Interviewer: What is the target, and where does the binder sit?

Designer: It is an anti-sigma factor antagonist from Pseudonocardiaceae, possibly one domain of it. An antibody Fv covers a site of mostly helices and loops, rich in acidic residues but also carrying arginines. Every structure and outcome here is predicted, and none is measured.

Interviewer: The target sequence is: MTDGNEPPTTRISDSPGSSTVHVELVSNDEGRITLCGEIDHGVAPQLDDALDQLLAEGADRLVVDFQRLSFFDSACISALVRAHARVTERGGTVKLVNVDQYAHRVLQISGLLPLFDIEPET

The starting Fv, numbered sequentially along each chain, is: VH: QVQLVQSGAEVKKPGSSVKVSCKASGGSTRYLRISWVRQAPGQGLEYLGYIIFRSGFTRYNQKFKGRVTITADKSTSTAYMELSSLRSEDTAVYYCAREDSSLPEDSLFDYWGQGTMVTVSS VL: DVVMTQSPLSLPVTLGQPASISCRSSQSLLSKSGNTKLYWFQQRPGQSPRRLIYKVSNRDSGVPDRFSGSGSGTDFTLKISRVEAEDVGVYYCMQRYHGPYTFGQGTKLEIK

The two are predicted to dock like this:
Amino acid sequence: MTDGNEPPTTRISDSPGSSTVHVELVSNDEGRITLCGEIDHGVAPQLDDALDQLLAEGADRLVVDFQRLSFFDSACISALVRAHARVTERGGTVKLVNVDQYAHRVLQISGLLPLFDIEPET
Amino acid sequence: QVQLVQSGAEVKKPGSSVKVSCKASGGSTRYLRISWVRQAPGQGLEYLGYIIFRSGFTRYNQKFKGRVTITADKSTSTAYMELSSLRSEDTAVYYCAREDSSLPEDSLFDYWGQGTMVTVSS
Amino acid sequence: DVVMTQSPLSLPVTLGQPASISCRSSQSLLSKSGNTKLYWFQQRPGQSPRRLIYKVSNRDSGVPDRFSGSGSGTDFTLKISRVEAEDVGVYYCMQRYHGPYTFGQGTKLEIK
């Protein structure tokens, strides 16, 4: 019986977390949100925060990038629906890019395909 | 009803600092953003920066970077603007104004505080 | 920074007559979405600014329909079809498309 107790690897300079939401203002009117790793209940609020920052900067064209997304659930779906509603009420648009076959199926089952301009992963 | 109530007038000496408060009431703070705008006597309006209450994210007009600090206390629904290294040209009325980025539409600066006169004199 | 230039800076108007205020930006405010982030504010004597119009032409609730906004790109106009005594004050245009947000110098409307 070996407990598998490895030495802790806590480093202050390390960038922890394989699951996160990255935000970037690409131009005066376009923002990009990159979904990284698993976007579940614990991480989905970061999508709301990212949108808040982009809207504060005046962006009204939103691109959500699925390239690094490995998993998402109903919390992420709810955040995407909120993002769509908030952007389109202000006359903007939301585009999903790098959507793989799995993510496309989840969006389809959830009834969300008509809401978004979707650019599949090649 | 949405209301922004600011702290009272201040008289300051050059080189000191001033901290003005802005209490929001009558609405949700979930998507609240507070901006600061000043008006020198007989002059126009000048934007200073903003804070997003939920995340604490700030953006400053570069003209004031290094001298202005904007903070918020979510428990009291109060934003603060601190201006340091005061000069005579900082004499102005300082306003807070809100944006609520929840649905529906564009609420940028739809409500303003009553203003706080800051006088800088030697 | 984007410079917003208003004309005239002083606008004496006879009660009941129309008034027109021009606002020009040093850079285009056109966006790919078609949303133009140009705003108008009124500041009555001794009061805080009040938003009148958002996104070029949308009147806020409680703003009389004698106020209208128009324009695109770099040229914008606020019109008051029949000036009333309560319209006395300073009018500002503002843009939020380019950071930082910038205001025009203001147009002081007075009854002559």
């Amino acid at each position: 019986m070996t407990d598998g107790n490895e030495p802790p690897t806590t480093r202050i300079s390390d960038s922890p977390g394989s699951s996160t939401v990255h935000v970037e203002l690409v131009s005066n009117d376009e923002g990009r949100i990159t979904l990284c790793g698993e976007i579940d209940h614990g991480v989905a609020p970061q999508l709301d925060d990212a949108l808040d920052q982009l809207l504060a900067e005046g962006a009204d064209r939103l691109v959500v990038d699925f390239q690094r997304l490995s998993f998402f659930d109903s919390a992420c779906i709810s955040a995407l629906v909120r993002a769509h509603a908030r952007v389109t009420e202000r006359g903007g648009t939301v585009k999903l890019v790098n959507v793989d076959q799995y993510a496309h199926r989840v969006l389809q089952i959830s009834g969300l395909l008509p809401l978004f301009d979707i650019e599949p992963e090649t | 009803q949405v209301q922004l109530v600011q702290s009272g007038a201040e008289v300051k000496k050059p080189g000191s600092s001033v901290k003005v408060s802005c209490k929001a009431s009558g609405g949700s703070t979930r998507y609240l953003r507070i901006s600061w705008v000043r008006q020198a006597p007989g002059q126009g309006l000048e934007y200073l920066g903003y804070i997003i209450f939920r995340s604490g994210f700030t953006r400053y007009n570069q003209k004031f970077k290094g001298r202005v600090t904007i903070t918020a206390d979510k428990s009291t629904s109060t934003a603060y603007m601190e201006l340091s290294s005061l000069r005579s040209e900082d004499t102005a009325v300082y306003y807070c104004a809100r944006e609520d980025s929840s649905l529906p539409e564009d609420s940028l600066f739809d409500y303003w505080g009553q203003g706080t006169m800051v006088t800088v004199s030697s | 920074d984007v410079v917003m230039t208003q004309s005239p800076l002083s606008l004496p108007v006879t009660l009941g007559q129309p008034a027109s205020i021009s606002c020009r930006s040093s850079q285009s405010l056109l966006s790919k979405s078609g949303n133009t982030k140009l705003y108008w504010f009124q500041q009555r004597p001794g009061q805080s600014p009040r938003r009148l119009i958002y996104k070029v032409s949308n009147r806020d609730s409680g703003v009389p329909d004698r106020f209208s906004g128009s324009g695109s790109g770099t040229d914008f106009t606020l019109k008051i079809s029949r000036v009333e005594a309560e319209d006395v004050g300073v009018y500002y245009c503002m843009q939020r498309y380019h950071g930082p947000y910038t205001f025009g110098q203001g147009t002081k409307l007075e009854i002559k």

What does VL N35I + Y97Q do?

Designer: The pair is predicted to bind far worse. VL Asn35, in CDR-L1, hydrogen-bonds to target Asp60 and the backbone of Arg90 and Gly91. VL Tyr97, in CDR-L3, rests against target Asn28 and Asp29, hydrogen-bonding to the latter. Isoleucine has no polar side chain and glutamine no ring, so either could be costly, but the variant has no reliable pose to inspect.

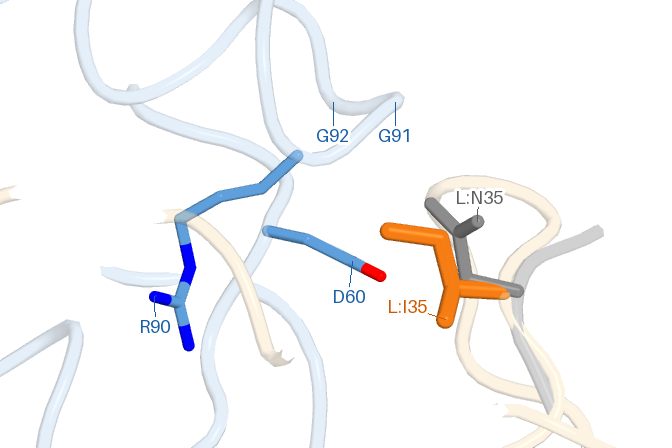
VL N35I is overlaid on the earlier pose, with the old side chain gray, the new one orange, and target Asp60, Arg90, Gly91 and Gly92 blue. The close-ups each come from a single predicted structure, whose polar contacts are dashed; the discussion ignores those that don't recur across predictions.

Interviewer: And VL G99K?

Designer: It is predicted to leave binding about the same. This CDR-L3 glycine has no steady contact, while lysine lies against target Glu57 and hydrogen-bonds to its backbone. Those contacts bring no evident gain, so the start remains the running best.

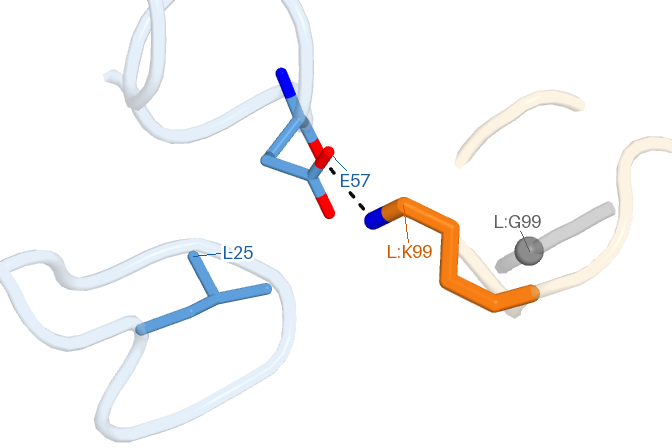
VL G99K is shown with target Leu25 and Glu57.

Interviewer: What about VL S31R?

Designer: That is predicted to impair binding severely. The CDR-L1 serine only grazes target Asp29. Arginine might seem suited to an acidic neighbor, but the variant cannot be placed confidently, perhaps because the loop has no room for it.

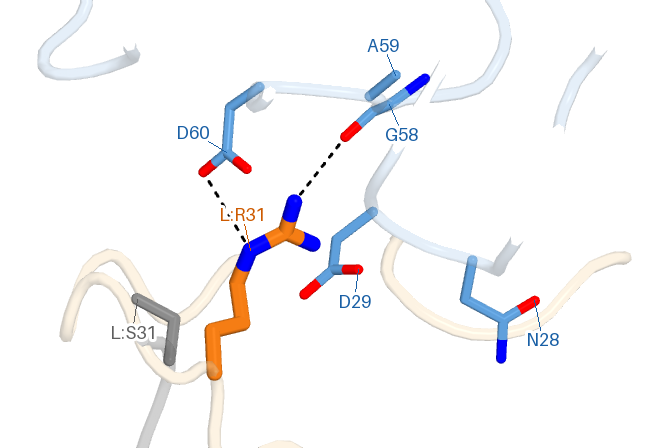
VL S31R is shown near target Asn28, Asp29 and Asp60.

Interviewer: How does VH L103S + VL N35K fare?

Designer: It is predicted to bind much worse than the start. VH Leu103, in CDR-H3, only brushes target Glu89, so losing the hydrogen bonds of VL Asn35 seems the likelier cause. With two changes and no dependable pose, that remains a guess.

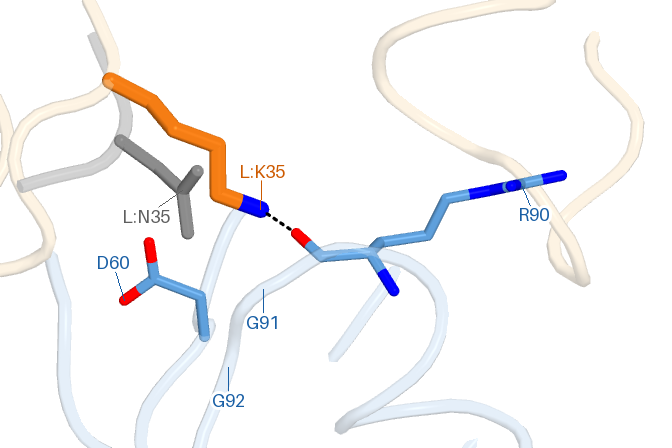
VL N35K is shown with target Asp60, Arg90, Gly91 and Gly92.

Interviewer: And VL N35I alone?

Designer: This change is predicted to diminish binding. The pose is uncertain, but isoleucine cannot replace the amide's bonds to target Asp60 and the nearby backbone. The loss is smaller than with VL Y97Q included, suggesting that the tyrosine change carries its own cost.

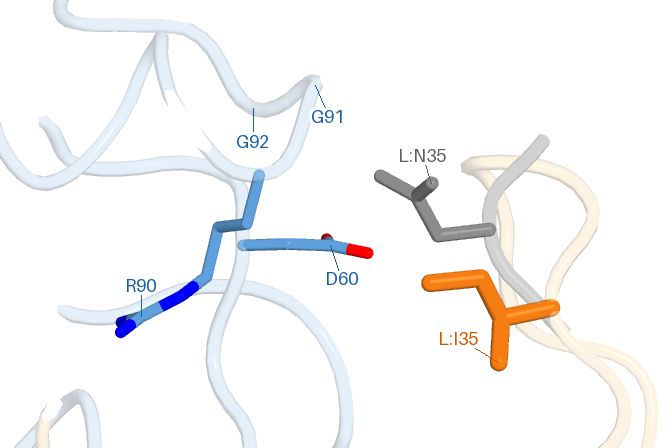
VL N35I is shown with target Asp60, Arg90, Gly91 and Gly92.

Interviewer: What happens with VL R96E?

Designer: The variant is predicted to bind far worse. VL Arg96, in CDR-L3, sits near the like charge of target Arg90, but it also hydrogen-bonds to the backbone of target Leu55 and Ala56. Glutamate cannot donate those bonds, which probably outweighs any charge relief. No reliable pose emerges.

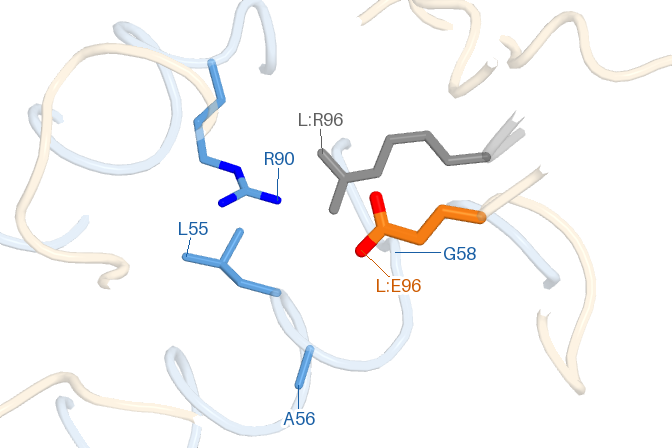
VL R96E is shown with target Leu55, Ala56, Gly58 and Arg90.

Interviewer: And VL Y97L?

Designer: It is predicted to diminish binding sharply, leaving the pose unresolved. Leucine is hydrophobic but lacks the flat ring and hydroxyl that appear to suit target Asn28 and Asp29.

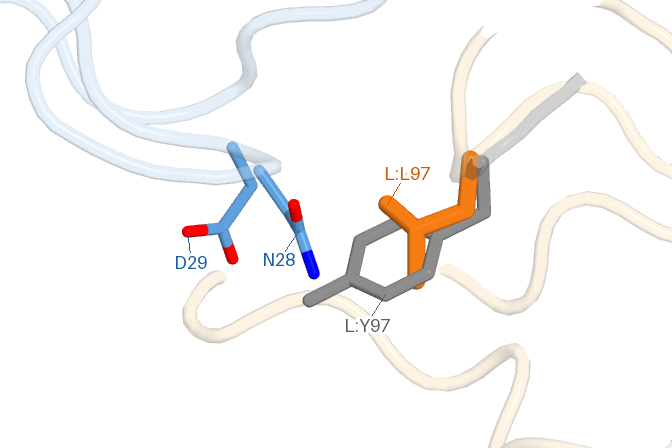
VL Y97L is shown beside target Asn28 and Asp29.

Interviewer: What does VH I52Q do?

Designer: This step is predicted to impair binding greatly. The CDR-H2 isoleucine lies against target Asp52 and Gln53. Even polar residues offer carbon surface for packing, and a flexible, polar glutamine may cover it poorly, though there is no trustworthy pose to confirm that.

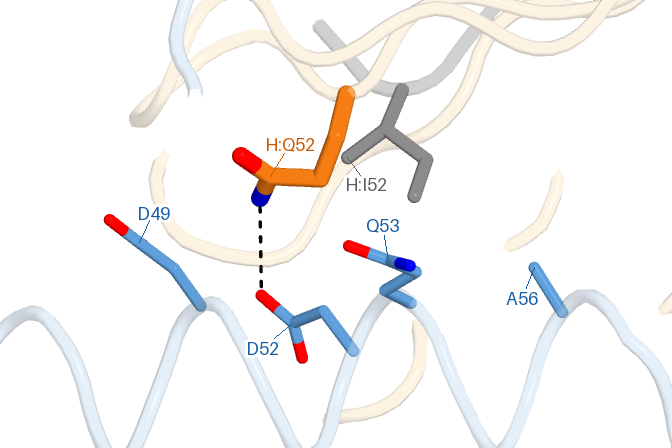
VH I52Q is shown with target Asp49, Asp52, Gln53 and Ala56.

Interviewer: And VH S101L?

Designer: It is predicted to boost binding greatly and becomes the running best. The CDR-H3 serine hydrogen-bonds to target Arg86. Leucine nestles against target Asp52, Leu55 and Ala56, while its backbone bonds to Arg86 and Arg90. Elsewhere, VH Arg33 gains a bond to the backbone of target Ala56, and VH Ser55 meets target Asp49. Covering the helix's nonpolar patch probably steadies the wider interface.

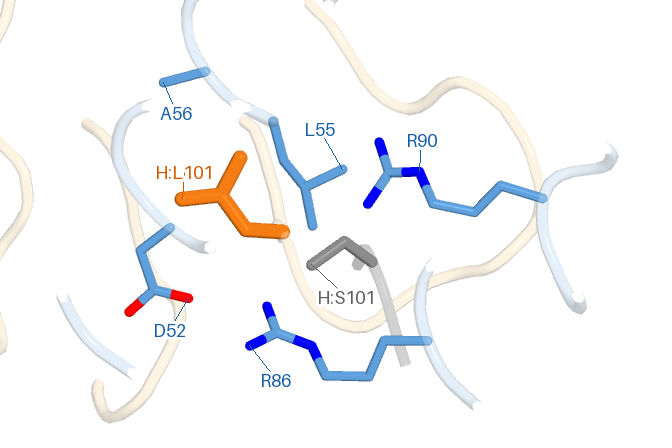
VH S101L is shown with target Asp52, Leu55, Ala56, Arg86 and Arg90.

Interviewer: On that design, what about VL K32R?

Designer: Predicted binding is essentially unchanged, so the CDR-L1 lysine stays. Arginine adds a bond from its backbone to target Asp29 and leans on target Arg61, but either residue puts a positive charge beside that arginine.

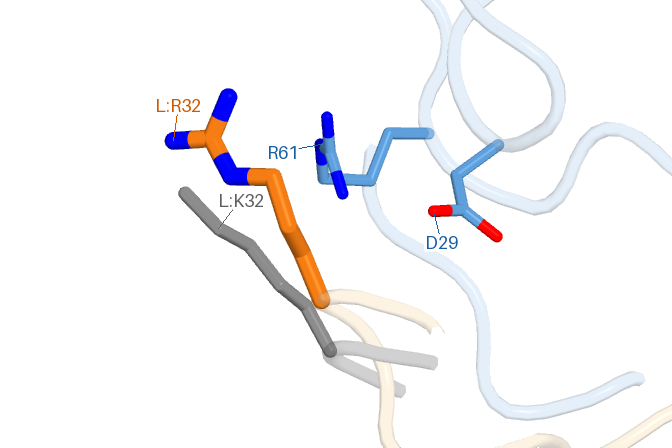
VL K32R is shown with target Asp29 and Arg61.

Interviewer: And VH L101G + S102P?

Designer: Together they are predicted to bind far worse than the running best. Glycine removes the leucine's packing surface, while proline may distort CDR-H3 where VH Ser102 only skims target Arg86. No confident placement results, and the two effects cannot be separated.

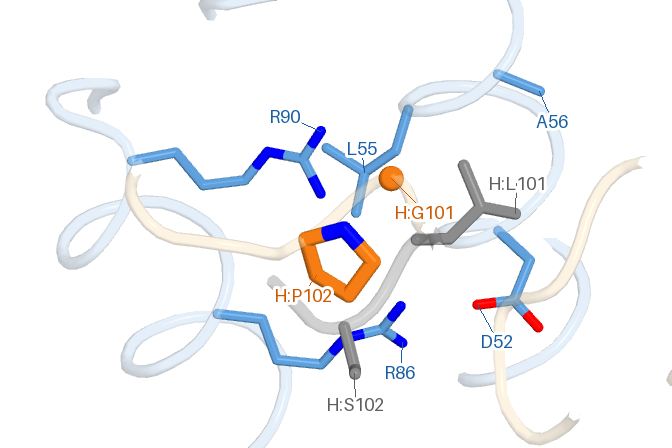
VH L101G + S102P is overlaid on the earlier pose beside target Asp52, Leu55, Ala56, Arg86 and Arg90.

Interviewer: What does VL G99K do on the running best?

Designer: Here it is predicted to improve binding, and it is carried forward. Where glycine has no stable contact, lysine again meets target Glu57 and bonds to its backbone, but now also forms a salt bridge with it. VH Leu101 may seat the Fv so that these charges can pair.

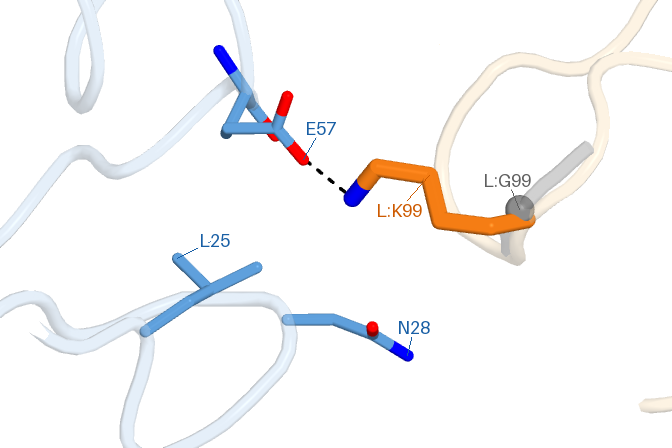
VL G99K is shown with target Leu25, Asn28 and Glu57.

Interviewer: And VL Y97L in this setting?

Designer: It is predicted to bind worse, so tyrosine stays. Leucine still touches target Asn28, but loses the hydrogen bonds to Asn28 and Asp29 and the packing against Asp29. VL Ser31 and Lys32 pick up contacts, while VL Ser33 loses its bond to target Asp60 and VL Lys37 its packing against Gly58. The rearrangement apparently fails to compensate.

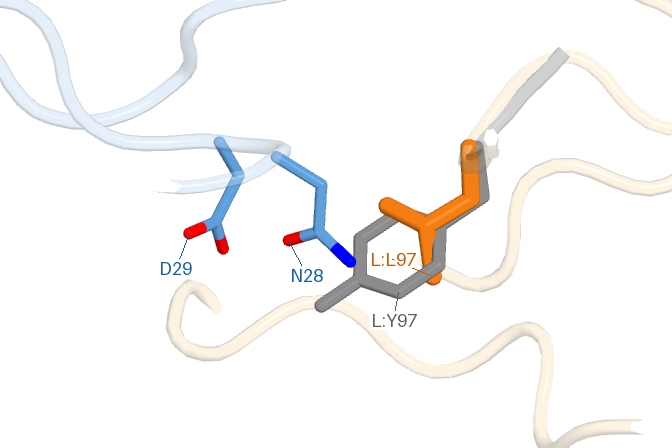
VL Y97L is shown by target Asn28 and Asp29, with the old binder overlaid on the new pose.

Interviewer: How about VH L103S alone?

Designer: It is predicted to bind about equally well and is not kept. The leucine's backbone now bonds to target Arg90, which serine scarcely reaches. Neither that bond nor the side chain seems to matter much here.

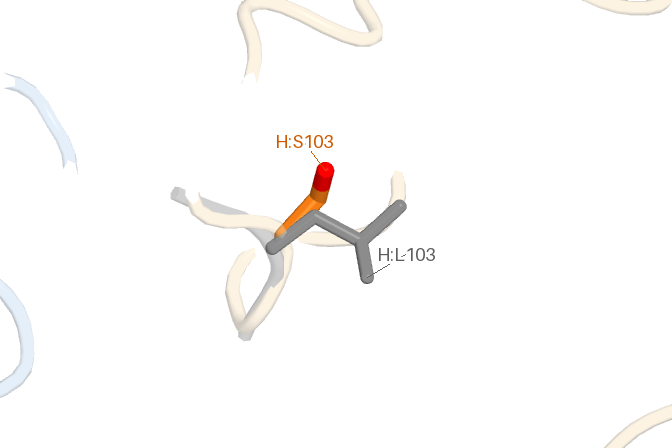
VH L103S is shown with the old binder overlaid on the new pose.

Interviewer: And VH R33V + VL N35K?

Designer: The pair is predicted to bind better and joins the running best. VL Asn35 by now hardly contacts target Asp60, so it may have less to lose than in the start, and lysine bonds to the backbone of target Gly91. In CDR-H1, valine gives up the arginine's packing and hydrogen bond at target Ala56. VH Tyr50 gains packing against target Glu57, but VH Tyr31 loses contact with target Asp52, VH Arg54 its salt bridge to Asp49, and VH Leu101 its bond to Arg86. These mixed contacts do not clearly explain the gain, and neither change can take sole credit.

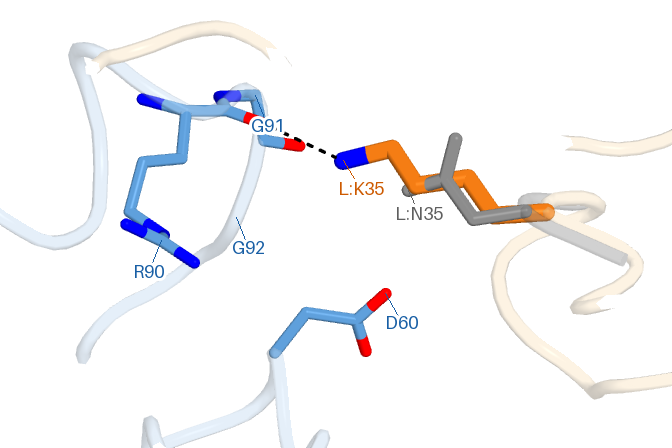
VL N35K is shown with target Asp60, Arg90, Gly91 and Gly92.

Interviewer: What about VL S33A?

Designer: It is predicted to make little difference, so serine stays. Alanine gives up the hydrogen bond to target Asp60 and only grazes it and Asp29. VL Ser31 gains packing against target Asp29 as VL Tyr97 loses its bond there, suggesting that neither lost bond is essential.

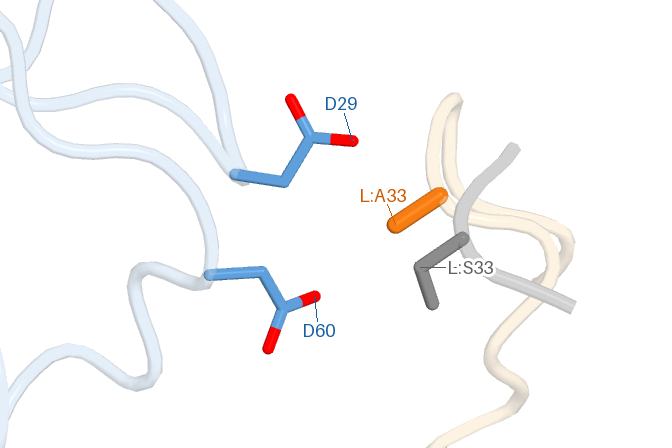
VL S33A is shown with target Asp29 and Asp60.

Interviewer: Which design is best overall?

Designer: The one carrying VH R33V + S101L and VL N35K + G99K, which is predicted to bind far better than the start and has a confidently modelled interface.

Its sequence is: VH: QVQLVQSGAEVKKPGSSVKVSCKASGGSTRYLVISWVRQAPGQGLEYLGYIIFRSGFTRYNQKFKGRVTITADKSTSTAYMELSSLRSEDTAVYYCAREDLSLPEDSLFDYWGQGTMVTVSS VL: DVVMTQSPLSLPVTLGQPASISCRSSQSLLSKSGKTKLYWFQQRPGQSPRRLIYKVSNRDSGVPDRFSGSGSGTDFTLKISRVEAEDVGVYYCMQRYHKPYTFGQGTKLEIK

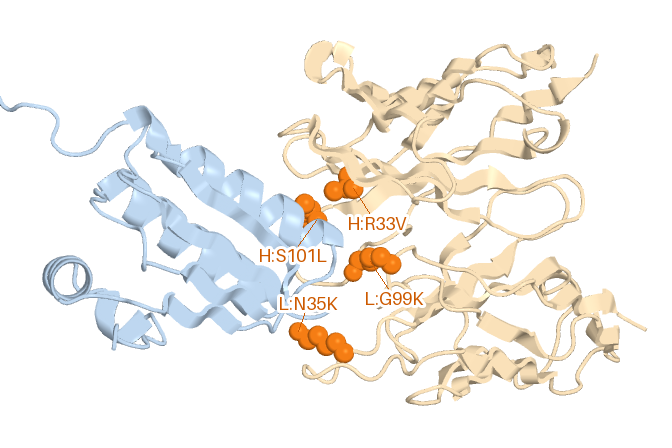
The whole complex shows the target in pale blue and the binder in pale orange, with side chains that differ from the start as orange spheres.

Interviewer: What does this target want from a binder?

Designer: The predictions favor hydrophobic side chains against the target helix from Asp52 to Ala56, supplied by VH Leu101 and Ile52. Around them, they favor VL Arg96 donating to the target backbone, aromatic VL Tyr97 against target Asn28 and Asp29, and, with VH Leu101 present, VL Lys99 beside target Glu57. Untested salt bridges also persist, from VH Arg54, VH Arg59 and VL Lys37 to target Asp52, Glu57 and Asp60 respectively.

VL position 35 appears to prefer a hydrogen-bond donor, with lysine favored only in the later design alongside VH Val33. VH position 103 and VL positions 32 and 33 tolerate the single changes tried. The predictions argue against glutamine at VH 52, glycine and proline together at VH 101 and 102, isoleucine at VL 35, glutamate at VL 96, and losing the ring at VL 97. They also disfavor arginine at VL 31: even on an acidic site, a positive charge seems to help only where it fits.